# Shaping a minibinder for an archaeal PadR protein

The target is the transcription regulator PadR N-terminal domain-containing protein from unclassified Candidatus Bathyarchaeota.

Target sequence: MSTESPSTMFRANLFRRIKGISPIQFLILLQLNEEPKYGYEILKTLREQFRGIWEPKTGTIYPALRRLEERGFVATEHRGDKDFYSLTDKGSLLLRGLLERLEQDICFADKYYSFVFRSLPASLKARLFIKWIERKVADRIPWPPLLHVLLDKVEDKDLKLRLLKVIRRILQDRLNFIEEEIRKIES

Starting minibinder: SWKEEQREVLKLIMKYYGVEDEKEKEKALKFQDEVFDKTEKLNDEESVKYVVNKFMEEFKEDSDHFGFLFFLLFYLIFVVLIKKLQ

Backbone model:
């Protein structure tokens, strides 16, 4: 007996009809969603984003682009010796559907990892959390994550300041909570 | 065993994502086993590099289950790193 809304049923049926794509093809679609690009720009951006983890090769990127073009998701414009790639309307529709599905998958992943974390012995949970925090402190990674990226991309000075003030308030609230919990143990 | 527990967890995840083809399921299970074997003697950084690079090569073809594949990548990184804390 189905309790799903018609909109949810329609989206589920749409995904069943769309042939999937590879993880590399998905990353390419995300790049082109920002703006049209040459192949070398896509490759360069991926190498920068995954520096130290994954170094895509031309032999990986260009076959993926070709398959996306063959399926009508990417249009290619020849500019001299190089090809300039952009999303088609079909590609944009596909990406929107994939992002909606990814949101559902993130919700599942959140529930799964929350369940696993709650189910761990308390001492292991504490050790895992302490190690995670110590790693962030040792690496001097800004918290919240990606703060440096947001600050670099936001050019409006007043918006930057508002963003920083909101984050400061959140961190102050979290600190107050932690200090209360410490006082409970030390008393 | 720990490996058998992780295989059962992956089977439940595949059921959630609707991965029903036996060849696709066996490919994912085999990939998981290889990742555990190959990362056993690697440090954290080397393990992440291995998993990401091997994953992108193994799953470079079109897939009807891209959501499962992205979950699988992060799941394996998570499990490998948790194992090393024990």
């Amino acid at each position: 007996m189905s309790t799903e809304s018609p909109s949810t049923m329609f989206r589920a049926n749409l995904f069943r009809r769309i042939k999937g794509i590879s993880p590399i093809q998905f990353l390419i679609l995300l790049q082109l969603n920002e703006e049209p690009k040459y192949g070398y720009e896509i490759l360069k951006t991926l190498r920068e984003q995954f520096r130290g983890i994954w170094e895509p090769k031309t032999g990986t990127i260009y076959p993926a682009l070709r398959r996306l073009e063959e399926r009508g998701f990417v249009a290619t414009e020849h500019r001299g010796d190089k090809d300039f790639y952009s999303l088609t309307d079909k590609g944009s529709l596909l990406l929107r559907g994939l992002l909606e599905r990814l949101e559902q998958d993130i919700c599942f992943a959140d529930k799964y990892y929350s369940f696993v974390f709650r189910s761990l012995p308390a001492s292991l949970k504490a050790r895992l959390f302490i190690k995670w925090i110590e790693r962030k402190v040792a690496d001097r990674i800004p918290w919240p994550p990606l703060l440096h990226v947001l600050l670099d991309k936001v050019e409006d000075k007043d918006l930057k300041l508002r963003l920083l003030k909101v984050i400061r308030r959140i961190l102050q609230d979290r600190l107050n909570f932690i200090e209360e919990e410490i006082r409970k143990i030390e008393s | 065993s720990w490996k058998e527990e992780q295989r059962e967890v992956l089977k439940l995840i595949m059921k959630y994502y609707g991965v029903e083809d036996e060849k696709e399921k066996e490919k994912a299970l085999k990939f998981q086993d290889e990742v555990f074997d190959k990362t056993e003697k690697l440090n954290d950084e080397e393990s992440v590099k291995y998993v990401v690079n091997k994953f992108m090569e193994e799953f470079k073809e079109d897939s009807d289950h891209f959501g499962f594949l992205f979950f699988l990548l992060f799941y394996l990184i998570f499990v490998v790193l948790i194992k090393k804390l024990q």

Every structure and binding outcome here is a prediction, untested by experiment.

## Along the binder's fourth helix

Round 1. What happens with Phe66→Leu and Ile82→Val, both in helix 4?

Result: Predicted affinity is much higher, and both replacements are kept. Phe66 rests against the target's Phe26 and Leu98; Leu66 holds those contacts and adds Pro23. Val82 meets the target's Leu128 just as isoleucine does. The smaller, branched leucine may fit its hydrophobic patch better than a flat ring, though the paired change leaves the credit uncertain.

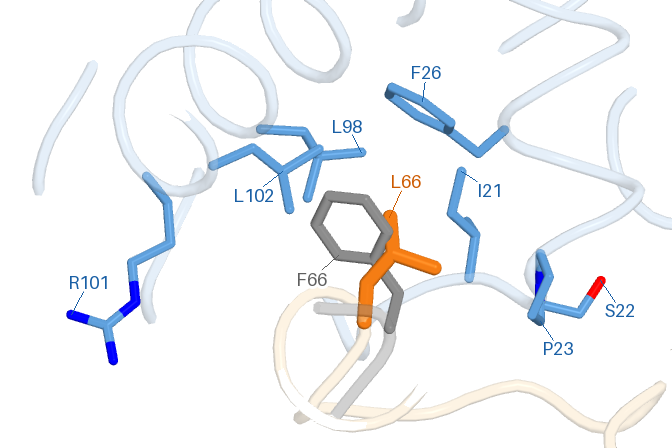
Phe66→Leu near the target's Pro23, Phe26 and Leu98, with the old side chain gray, the new one orange and target residues blue. Dashes in these pictures mark polar contacts in a single prediction; the text goes by what most predictions agree on, which may be fewer bonds.

Round 2. How do Phe71→Val and Leu85→Tyr fare in the same helix?

Result: They lower predicted affinity relative to the best design so far and are dropped. Phe71 nestles among the target's Phe108, Ala109, Tyr112 and Tyr113, whereas valine only grazes Ala109 and Tyr113. Tyr85 retains the target's Leu124 and Arg127 but loses Leu128, Lys131 and a backbone hydrogen bond to Arg127. Thinner packing at either site could be responsible, despite new contacts from binder residues 74, 78 and 82.

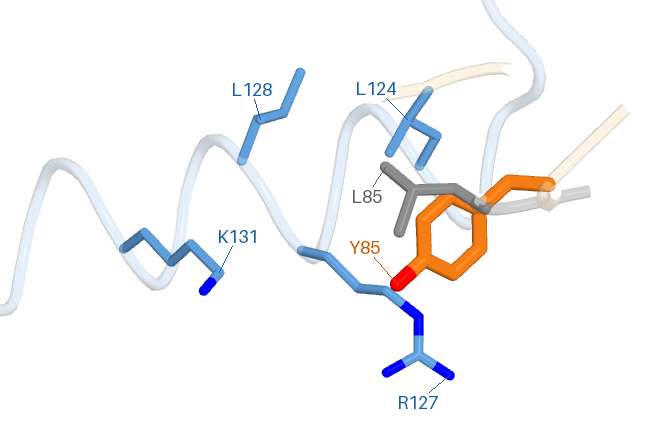
Leu85→Tyr beside the target's Leu124, Arg127, Leu128 and Lys131.

Round 3. What about Phe74→Ala with Val82→Ile, also in helix 4?

Result: Predicted affinity is about the same, so neither is adopted. Position 74 hardly reaches the target's Tyr113 with either a ring or a methyl group. Restoring Ile82 adds the target's Leu124 to the Leu128 contact without evident benefit, which hints that position 66 matters more in round 1.

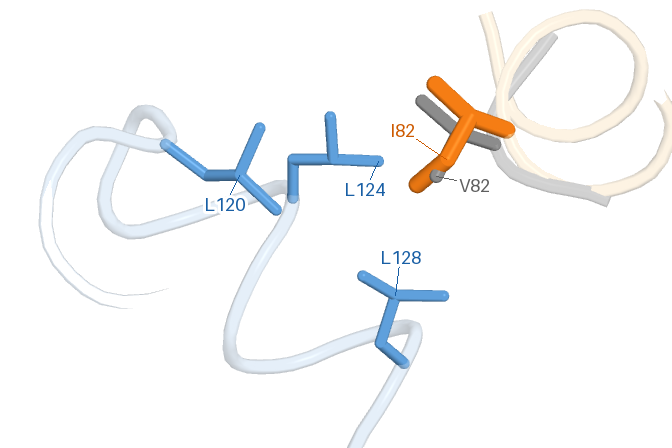
Val82→Ile with the target's Leu120, Leu124 and Leu128.

## Helix 1 and the target's aromatic patch

Round 4. What comes of Tyr17→Phe in helix 1 and Glu45→Asp in helix 3?

Result: The pair gives higher predicted affinity and joins the best design so far. Without its hydroxyl, the ring at 17 still lies against the target's Asp105 and Phe108. Glu45 has no consistent partner, while the shorter Asp45 forms a salt bridge with the target's Arg135. A better-placed charge is a plausible explanation, but neither replacement is tested alone.

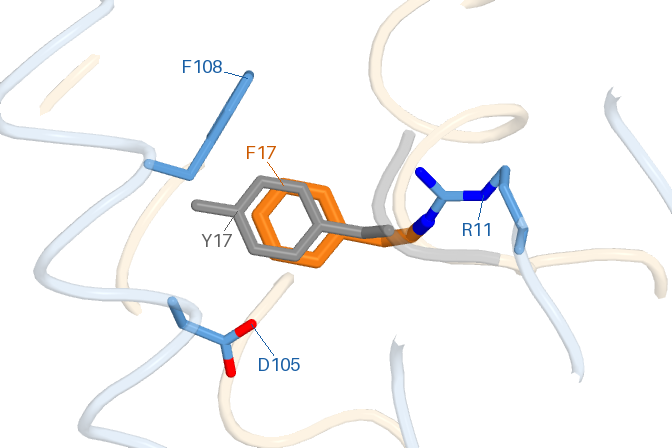
Tyr17→Phe near the target's Arg11, Asp105 and Phe108.

Round 5. How does the design respond to Val9→Gln and Tyr16→His in helix 1?

Result: Predicted affinity is higher, and both carry forward. Val9 only brushes the target's Tyr112, but the longer, polar glutamine hydrogen-bonds to it. His16 preserves tyrosine's contact with the target's Phe108 using a smaller ring. Elsewhere, the binder's Gln86 settles against the target's Leu124. The new hydrogen bond may help, although its share cannot be separated out.

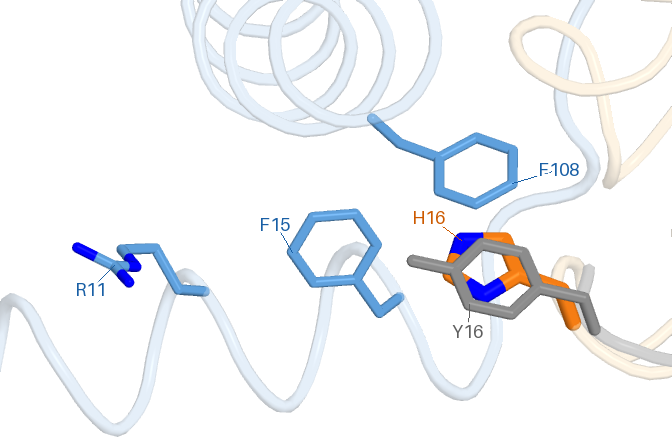
Tyr16→His beside the target's Arg11, Phe15 and Phe108.

## Around the target's loops

Round 6. What follows from Asn53→Leu in helix 3 and Asp64→Asn in the loop after it?

Result: There is little change in predicted affinity, and both are set aside. Leucine's side chain cannot make Asn53's hydrogen bond to the backbone of the target's Ile53, and contact with the target's Trp54 fades. Asn64 keeps aspartate's hydrogen bond to the backbone of the target's Gly20, so that bond apparently needs no charge.

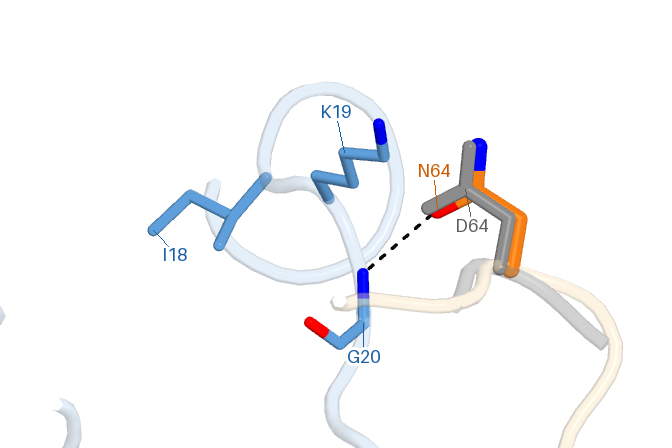
Asp64→Asn next to the target's Ile18, Lys19 and Gly20.

Round 7. What do Ser63→Asn in that loop and Gln86→Ser at the binder's C-terminus do?

Result: Predicted affinity stays roughly level; neither is retained. Ser63 makes backbone-to-backbone hydrogen bonds with the target's Gly20 and Ile21, and Asn63 preserves the one to Ile21. Gln86 leans on the target's Leu124, while the shorter serine merely skims Leu124 and Arg127. These lost contacts appear dispensable.

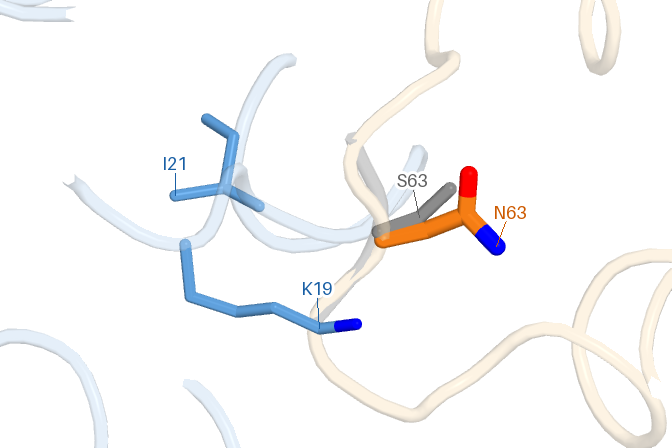
Ser63→Asn with the target's Lys19 and Ile21.

Round 8. Where do Asn53→Lys in helix 3 and Asp62→Asn in the loop lead?

Result: With predicted affinity essentially unchanged, the best design so far stands. Lys53 loses the hydrogen bond to the target's Ile53 and most contact with Trp54. Asp62 hydrogen-bonds to the target's Gln25 and forms salt bridges with Arg67 and Arg71; neutral Asn62 instead hydrogen-bonds to Arg71 and lies against Gly20 and Ile21. These contacts, plus one between the binder's Phe59 and the target's Pro23, may offset the lost charge pairing.

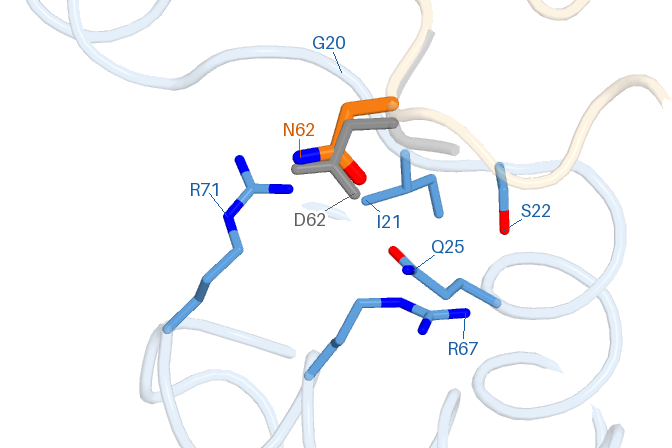
Asp62→Asn among the target's Gly20, Ile21, Gln25, Arg67 and Arg71.

Round 9. What is the effect of Val52→Asn in helix 3 with Leu66→Tyr in helix 4?

Result: Predicted affinity is far lower, and the pair is discarded. Tyr66 gives up the target's Pro23 and Phe26, lying against Leu98 and Arg101 and hydrogen-bonding to the Leu98 backbone. Asn52 still meets the target's Ile53 and Trp54, but the binder's neighboring Asn53 loses its hold on both. A bulky ring at 66 may fit poorly, consistent with round 1, and a polar amide at 52 may be costly against hydrophobic partners.

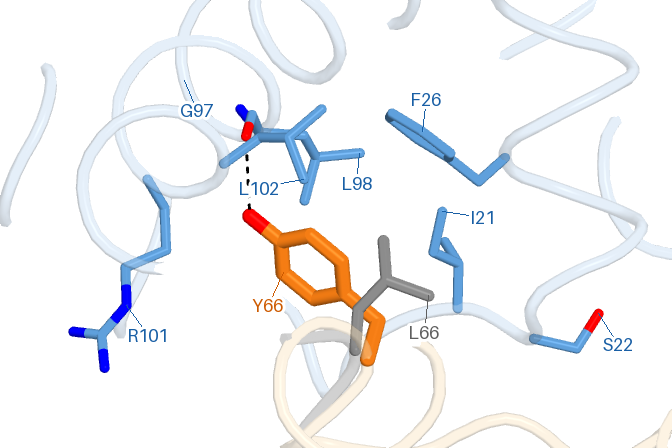
Leu66→Tyr near the target's Phe26, Leu98 and Arg101.

## The packing faces of helices 3 and 4

Round 10. How do Phe74→Ser and Phe78→Met play out in helix 4?

Result: They leave predicted affinity about where it is and are not kept. Ser74 turns a faint contact with the target's Tyr113 into a hydrogen bond. Met78 covers the target's Tyr113 and Val116 as phenylalanine does, suggesting that a flexible hydrophobic chain can substitute for the ring. Meanwhile, the binder's Lys49 loses the target's Gly52 and Ile53.

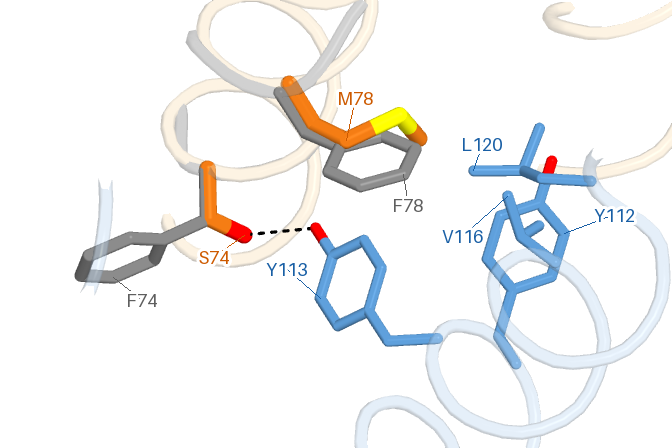
Phe78→Met and Phe74→Ser with the target's Tyr112, Tyr113, Val116 and Leu120.

Round 11. What about Phe55→His in helix 3 alongside Phe74→Leu in helix 4?

Result: Predicted affinity hardly moves, so both phenylalanines stay. The more polar His55 loses most of Phe55's contact with the target's Pro23, and position 74 remains marginal against the target's Tyr113. There may be compensation: the binder's Met56 now reaches that proline, and its Asp64 forms a salt bridge with the target's Lys19.

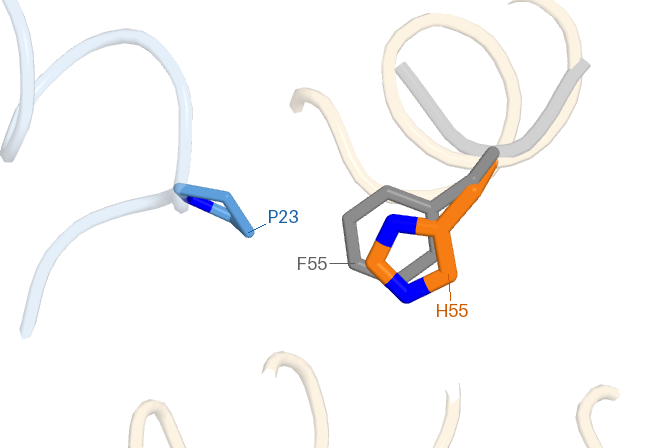
Phe55→His beside the target's Pro23.

Round 12. What happens when Phe74→Ser is paired with Leu85→Phe in helix 4?

Result: The variant has similar predicted affinity and is passed over. Ser74 again hydrogen-bonds to the target's Tyr113. Phe85 keeps leucine's contacts with the target's Leu124, Leu128 and Lys131, and the backbone hydrogen bond to Arg127, though it stops packing against that arginine. The binder's Val82 and Gln86 lose the target's Leu128 and Leu124, respectively. A ring at 85 thus seems tolerable, at least in this pairing.

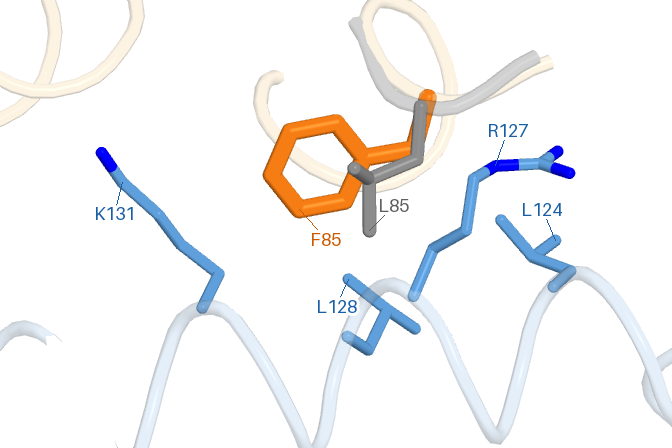
Leu85→Phe among the target's Leu124, Arg127, Leu128 and Lys131.

Round 13. How does Lys49→His in helix 3 fare with Phe74→Leu in helix 4?

Result: No real shift in predicted affinity appears, and neither carries forward. Lys49 lies along the target's Gly52 and Ile53, while histidine meets only Ile53. Leu74 scarcely reaches the target's Tyr113, and the binder's Gln86 slips off the target's Leu124. With alanine, serine and leucine all tolerated, position 74 looks permissive.

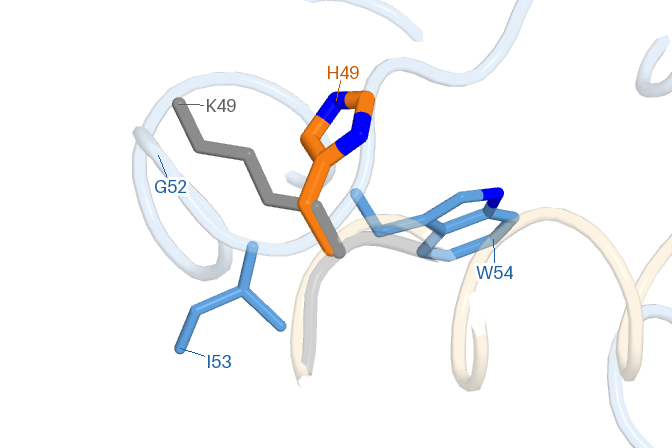
Lys49→His next to the target's Gly52, Ile53 and Trp54.

## The binder's connecting loop and its flanks

Round 14. What comes of Asn53→Glu in helix 3 and Glu61→Leu in the loop?

Result: Predicted affinity is comparable, and the best design so far is unchanged. Like leucine and lysine, Glu53 loses the hydrogen bond to the target's Ile53 and only grazes Trp54. Glu61 brushes the target's Ile21 and Ser22, and Leu61 just Ser22. The binder's Met56 picks up the target's Ile24. Once more, Asn53's hydrogen bond seems optional.

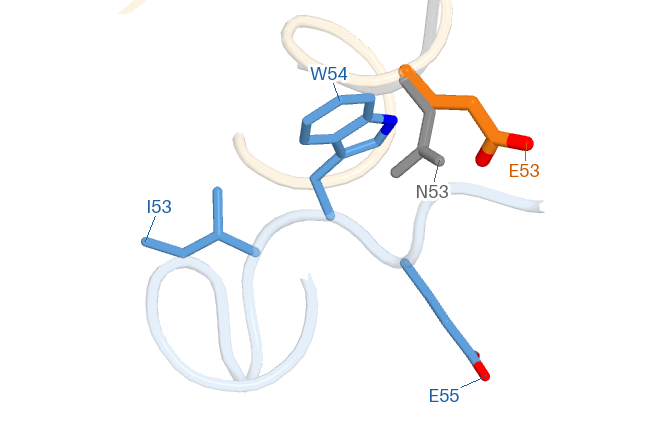
Asn53→Glu near the target's Ile53, Trp54 and Glu55.

Round 15. What do the adjacent loop replacements Lys60→Gln and Glu61→Arg bring?

Result: They make little difference to predicted affinity and are left out. Position 60 skims the target's Ser22 and Gln25 either way, with glutamine also brushing Thr60. Position 61 stays at the fringe of the target's Ile21 and Ser22 despite its reversed charge. Both probably engage too lightly to matter much.

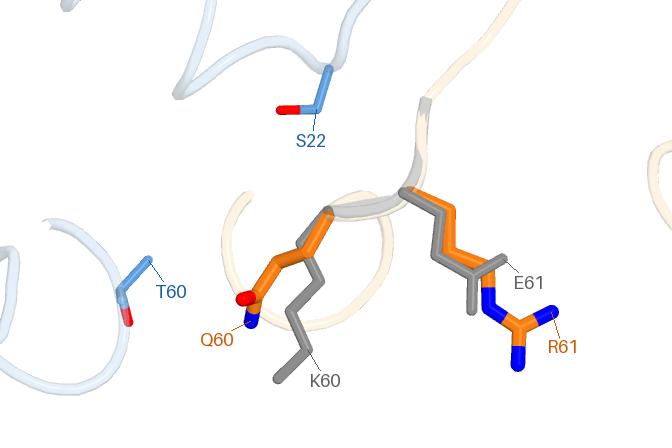
Lys60→Gln and Glu61→Arg with the target's Ser22 and Thr60.

Round 16. How does the design respond to Asp62→Pro in the loop and Leu69→Pro in helix 4?

Result: Predicted affinity is lower, so neither is kept. Pro62 contacts the target's Ile21 but forfeits aspartate's bonds to Gln25, Arg67 and Arg71. Pro69 loses most of leucine's contact with the target's Pro23. The binder's Phe59 and Leu66 gain the target's Pro23 and Ile21, respectively, without making up the difference. The cause could be the lost interactions, proline's tendency to disturb a helix, or both.

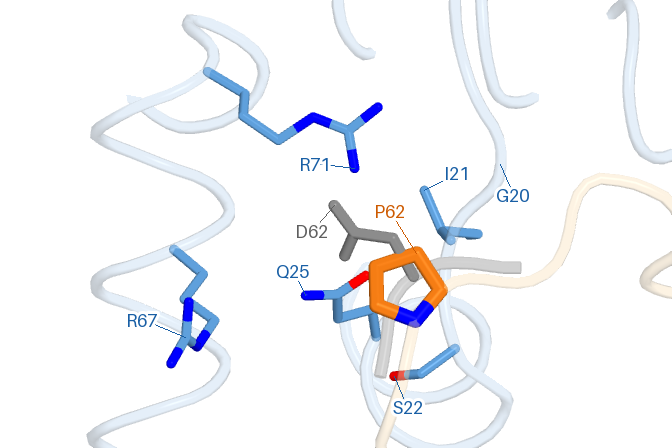
Asp62→Pro among the target's Ile21, Gln25, Arg67 and Arg71.

## The interface as a whole

The best design overall comes from round 5 and has far higher predicted affinity than the start. It carries Val9→Gln, Tyr16→His, Tyr17→Phe, Glu45→Asp, Phe66→Leu and Ile82→Val.

Final sequence: SWKEEQREQLKLIMKHFGVEDEKEKEKALKFQDEVFDKTEKLNDDESVKYVVNKFMEEFKEDSDHLGFLFFLLFYLIFVVLVKKLQ

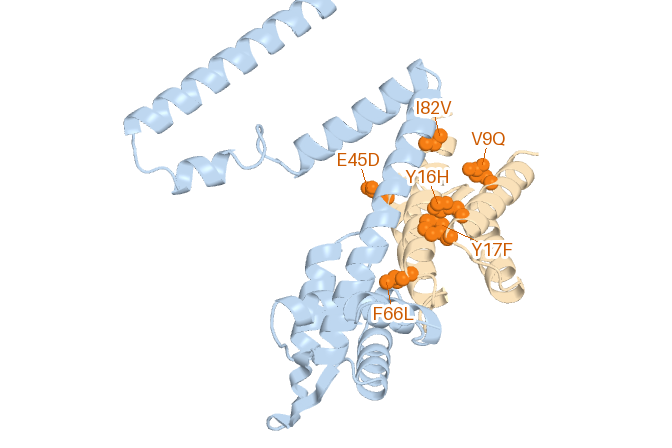
The final complex, with the target pale blue, the binder pale orange and side chains that differ from the start as orange spheres.

The predictions favor a well-fitted hydrophobic face on binder helix 4: leucine at 66 against the target's Pro23, Phe26 and Leu98, and a large ring at 71 among its Phe108, Tyr112 and Tyr113. Nonpolar side chains at binder positions 69, 78, 82 and 85 extend that face, with some latitude in shape at the last three.

Around it, the favored design places rings at 16 and 17 on the target's Phe108, and valine at 52 on its Ile53 and Trp54. Polar partners complete the interface: glutamine at 9 for the target's Tyr112, aspartate at 45 for its Arg135, and aspartate or asparagine at 62 for its Arg71. Binder positions 53, 61 and 74 accept varied chemistry.

The combinations to avoid are tyrosine at 66 with asparagine at 52, valine at 71 with tyrosine at 85, and prolines at 62 and 69. Each lowers predicted affinity as a pair, so the cost of any single replacement remains an inference.